Scientist: The target is a DUF806 family protein from Lactobacillaceae: MNAVQAAQKILIDAQLEIDHVYINIIPKNVQDDSEFTDVLVTDVVESYGNYGSDKSTTLDETIALNIFYGLNTDTNAELLEDAIVSIFEQRGWSCIYSTGYTIDPDTNQLTKIMHFKRTKERG

The starting nanobody, numbered sequentially like the target, is: QVQLVESGGGLVQAGGSLRLSCAASGFTGIILSMRWYRQAPGKEREWVAAIYVGSGSTYYADSVKGRFTISRDNAKNTVYLQMNSLKPEDTAVYYCNVNERLSDDDWRQYWGQGTQVTVSA

All structures and binding effects here are computed, not measured in a laboratory.

Do S57->H and Y59->T, both in the binder's CDR2, confer improved recognition of the target?

Colleague: No, predicted recognition worsens greatly. Both original residues hydrogen-bond to target E17, and Y59 also bonds to target N76 and rests against E17 and T73. The variant has no reliable pose. Threonine may be too short to replace the tyrosine, but the two effects cannot be separated.

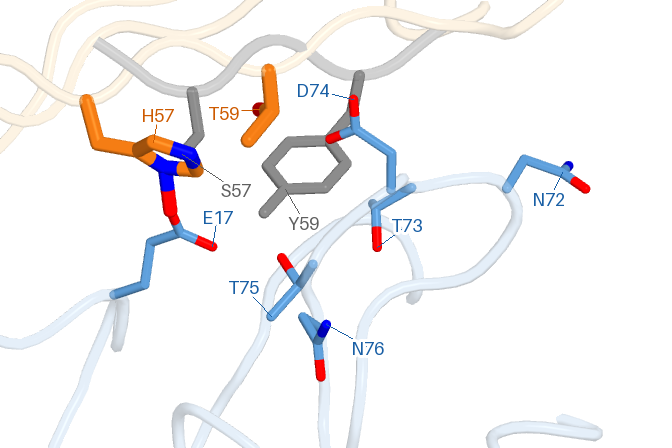
Y59->T and S57->H near target E17, T73 and N76, with old side chains gray, new ones orange and target residues blue. In every panel, a dashed line is a polar contact in that particular model; some don't hold up in repeat predictions, and the text doesn't count them.

Scientist: Would you expect I31->V in CDR1 with D105->N in CDR3 to loosen the binder's hold?

Colleague: No, the modelled hold tightens, and this becomes the current lead. Position 31 makes no lasting contact either way, while N105 keeps the hydrogen bond to target Q8. Binder W107 trades packing on target D19 for a bond to its backbone and contact with Y22. Shedding a negative charge may suit this acidic target, though neither replacement is tested alone.

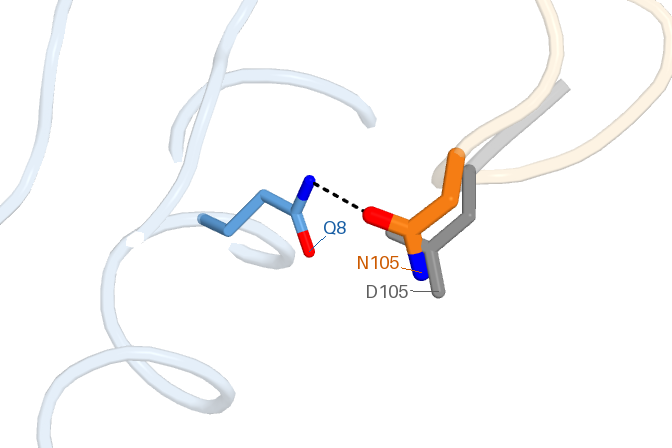
D105->N beside target Q8.

Scientist: Verdict on N99->E in CDR3?

Colleague: Neutral in the prediction, so the lead stays. Glutamate keeps the hydrogen bond to target H20 and adds packing there, but brings a negative charge near target D19. The binder also loses S33's bond to D19 and D104's to Q8. Gains and losses may roughly cancel.

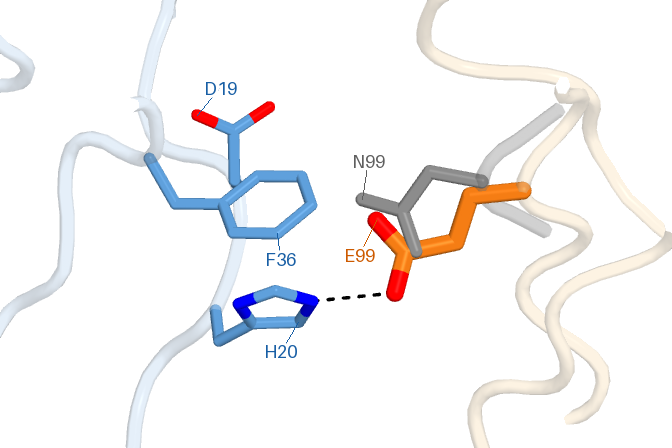
N99->E near target D19, H20 and F36.

Scientist: Is L32->M with S33->D, in CDR1, expected to be affinity-enhancing or affinity-reducing?

Colleague: Expected to be strongly reducing. In the lead, L32 only grazes target D19, while S33 hydrogen-bonds to it. The variant finds no dependable placement. An aspartate facing another aspartate could be repelled, although methionine may contribute too.

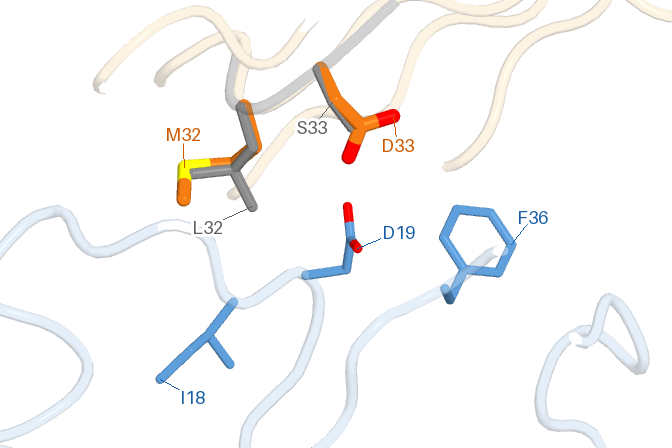
S33->D and L32->M laid onto the earlier pose, near target I18, D19 and F36.

Scientist: Should S57->R in CDR2 with N99->Q in CDR3 be considered a downgrade from the current lead?

Colleague: Yes, a large predicted downgrade. The lead's S57 bonds to target E17 and its N99 to target H20, whereas the variant's pose is uncertain. Arginine might seem a natural partner for E17, but both new side chains are longer and may fit poorly. The contacts don't settle the cause.

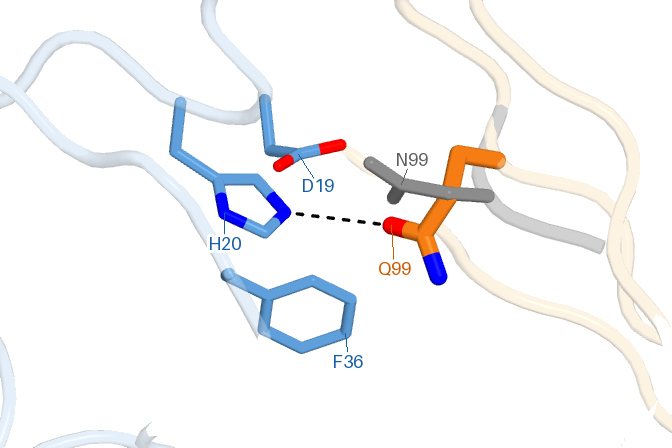
N99->Q near target D19, H20 and F36.

Scientist: What's the binding outcome of S57->D alone?

Colleague: A predicted reduction. Serine's hydrogen bond to target E17 gives way to an aspartate pressed against that same glutamate. Repulsion between the two negative charges is the likely cost.

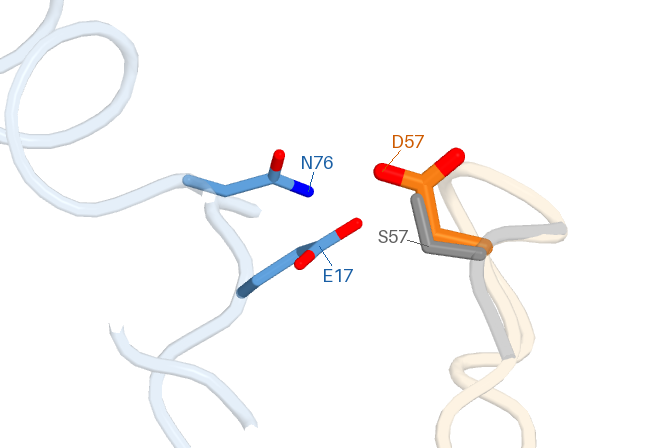
S57->D near target E17 and N76.

Scientist: Do Y52->T and S55->L in CDR2 improve recognition?

Colleague: No, computed recognition is far poorer. Binder Y52 lies against target E17 and D19 and hydrogen-bonds to D19, while S55 bonds to E17. No convincing pose remains. Losing an aromatic ring and a serine hydroxyl together plausibly leaves this acidic loop with too few partners.

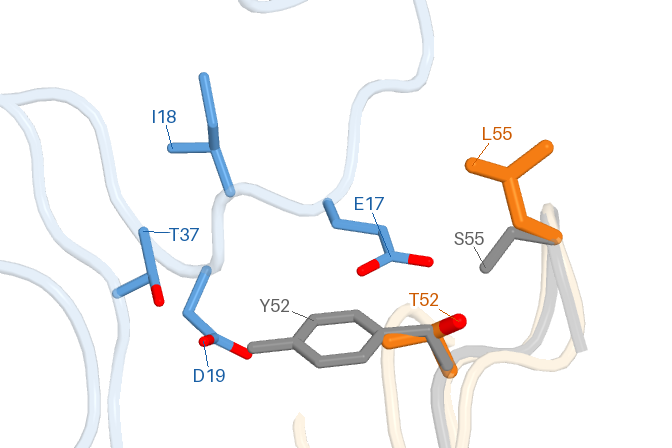
Y52->T and S55->L laid onto the earlier pose, near target E17, I18 and D19.

Scientist: Would you expect Y52->F in CDR2 with N99->H in CDR3 to loosen the hold?

Colleague: Yes, it loosens sharply in the model, with no trustworthy pose. Phenylalanine keeps the ring but lacks the hydroxyl available for bonding to target D19. Histidine puts a bulkier group where N99 bonds to target H20. The tyrosine hydroxyl may matter, but this pair cannot establish that.

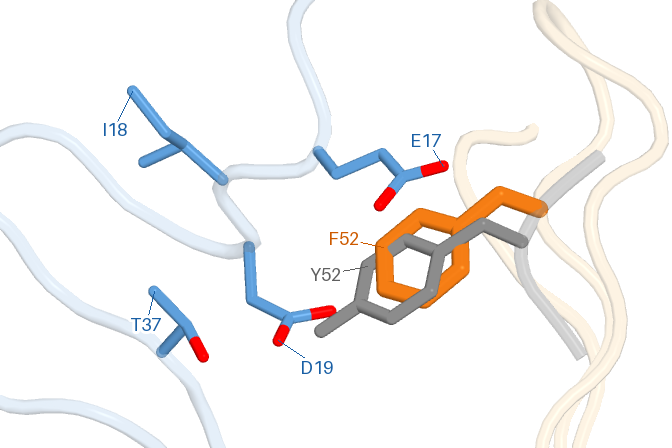
Y52->F near target E17, I18 and D19.

Scientist: Verdict on D104->S in CDR3?

Colleague: Predicted to be detrimental. The lead's D104 forms a salt bridge with target K9, touches I12 and bonds through its own backbone to Q8. Serine keeps only the backbone bond. Negative charge therefore seems useful on this target helix, where a lysine can answer it.

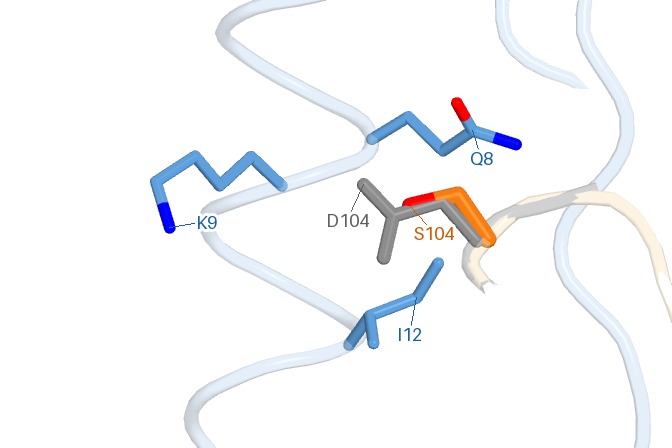
D104->S near target Q8, K9 and I12.

Scientist: Is R35->H in CDR1 with Y59->R in CDR2 expected to enhance or reduce affinity?

Colleague: Expected to reduce it, and the binder sits differently. R35's salt bridge to target D19 and packing on F36 are replaced by H35 touching Q15. R59 now pairs with D19 and bonds to the backbone of target L16 and I18, giving up tyrosine's bonds to E17 and N76. Relocating the salt bridge apparently does not make up for the original arrangement.

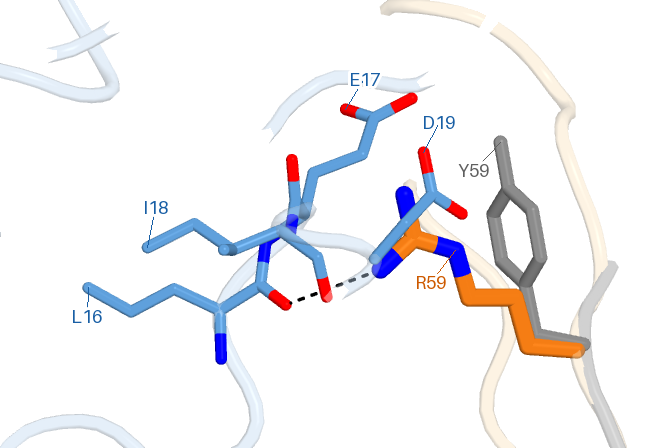
Y59->R near target L16, E17, I18 and D19, with the old binder laid onto the new pose.

Scientist: Would W107->R in CDR3 count as a downgrade?

Colleague: Yes, a severe one by prediction. Tryptophan covers target H20, V21 and Y22 and bonds to the backbone of D19. With arginine, the binder has no well-defined position. A flexible, charged chain probably cannot replace a broad ring against this strand.

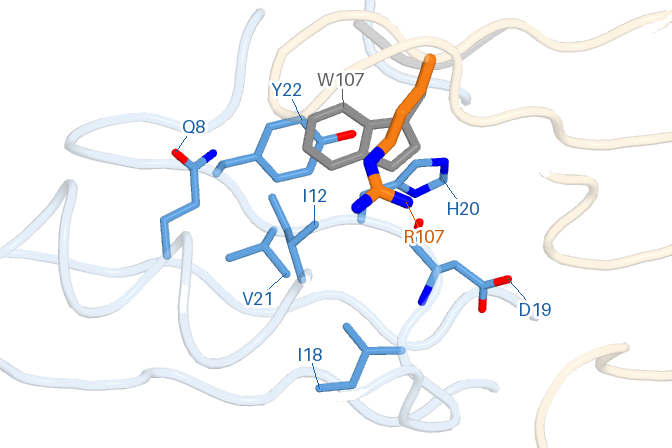
W107->R laid onto the earlier pose, near target D19, H20, V21 and Y22.

Scientist: What's the binding outcome of R101->I in CDR3?

Colleague: A large predicted improvement, making this the current lead. Both side chains contact target I12, but isoleucine offers a compact, nonpolar partner that likely suits it better. Binder I30 now also meets I12, Y52 reaches target I18, and D104 bonds to target Q5. The gain comes despite framework residues Y37 and Y60 losing their bonds to target E35 and N72, respectively.

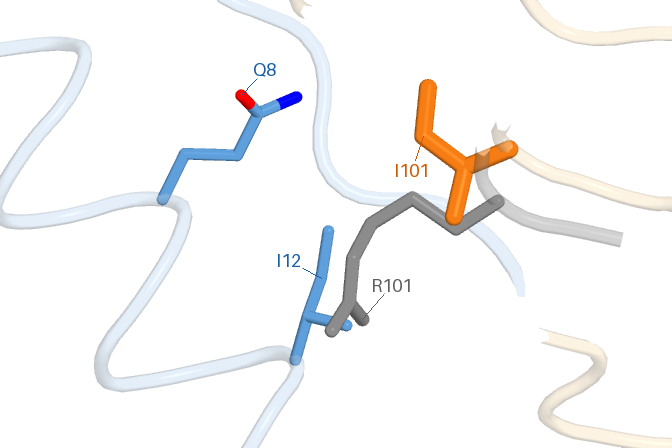
R101->I near target Q8 and I12, with the old binder laid onto the new pose.

Scientist: Does Q109->H in CDR3 confer improved recognition?

Colleague: No, modelled recognition worsens. Glutamine only brushes target Q31 and F36, whereas histidine bonds to H20 and packs against F36. Other contacts shift, with some gains, but binder I30 leaves target I12, R35 loses its bond to the E35 backbone, and Y37 switches from D33 to E35. The local gain may come at the expense of the wider fit.

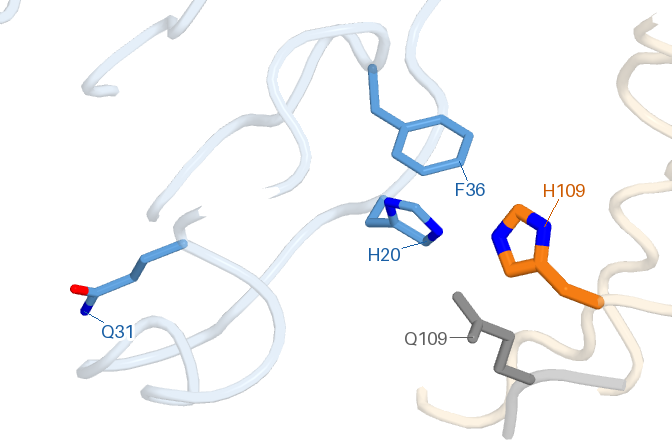
Q109->H near target H20, Q31 and F36.

Scientist: Would you expect S57->G in CDR2 with N99->S in CDR3 to loosen the hold?

Colleague: No, it is predicted to tighten, and both replacements enter the current lead. Glycine gives up the hydrogen bond to target E17, while S99 preserves the bond and packing with target H20. Binder Q109 gains a bond to the backbone of target Q31. Smaller residues may let the loops settle better, though neither can take the credit alone.

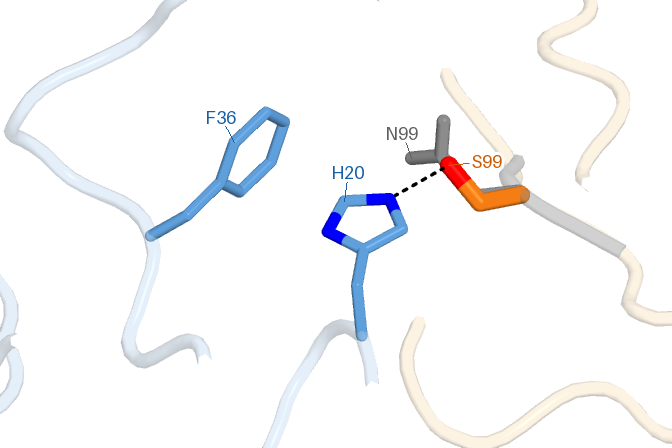
N99->S near target H20 and F36.

Scientist: Verdict on R35->W in CDR1?

Colleague: Highly detrimental in the prediction. Arginine pairs with target D19, bonds to the E35 backbone and lies against F36. The tryptophan variant yields no credible pose, probably because its bulky, uncharged ring cannot supply that combination.

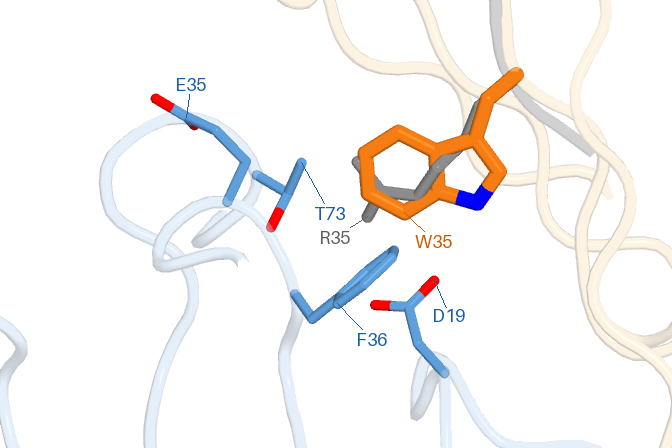
R35->W laid onto the earlier pose, near target D19, E35 and F36.

Scientist: Which design comes out best overall?

Colleague: The one carrying I31->V, D105->N, R101->I, S57->G and N99->S. It is predicted to bind far better than the start, with a confidently modelled interface. Its sequence is: QVQLVESGGGLVQAGGSLRLSCAASGFTGIVLSMRWYRQAPGKEREWVAAIYVGSGGTYYADSVKGRFTISRDNAKNTVYLQMNSLKPEDTAVYYCNVSEILSDNDWRQYWGQGTQVTVSA

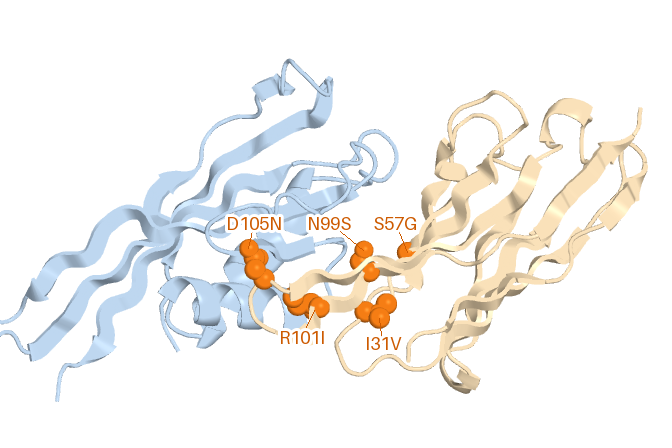
The whole final complex, with the target pale blue, the binder pale orange and side chains that differ from the start as orange spheres.

Scientist: What does this target want from a binder?

Colleague: The predictions favor hydrogen-bond donors and a well-placed positive charge around the target's acidic loop. Binder S33, R35 and Y52 engage D19, while S55 and Y59 engage E17. On the target helix, they favor nonpolar I101 against I12, joined by I30, and aspartate at binder position 104.

Along the target strand, they favor tryptophan at 107 over H20, V21 and Y22. Neutral N105 ends up bonding to the backbone of target I23 and I25, and small residues at 57 and 99 do well together. Framework Y37 and W47 add contacts with target D33, E35 and N72.

The predictions argue against aspartate facing target E17, replacing binder R35 or W107 with the residues tried, and histidine at 109. They also caution against aspartate at 33, larger residues at 57 and removing either CDR2 contact tyrosine, though that evidence comes mostly from paired replacements.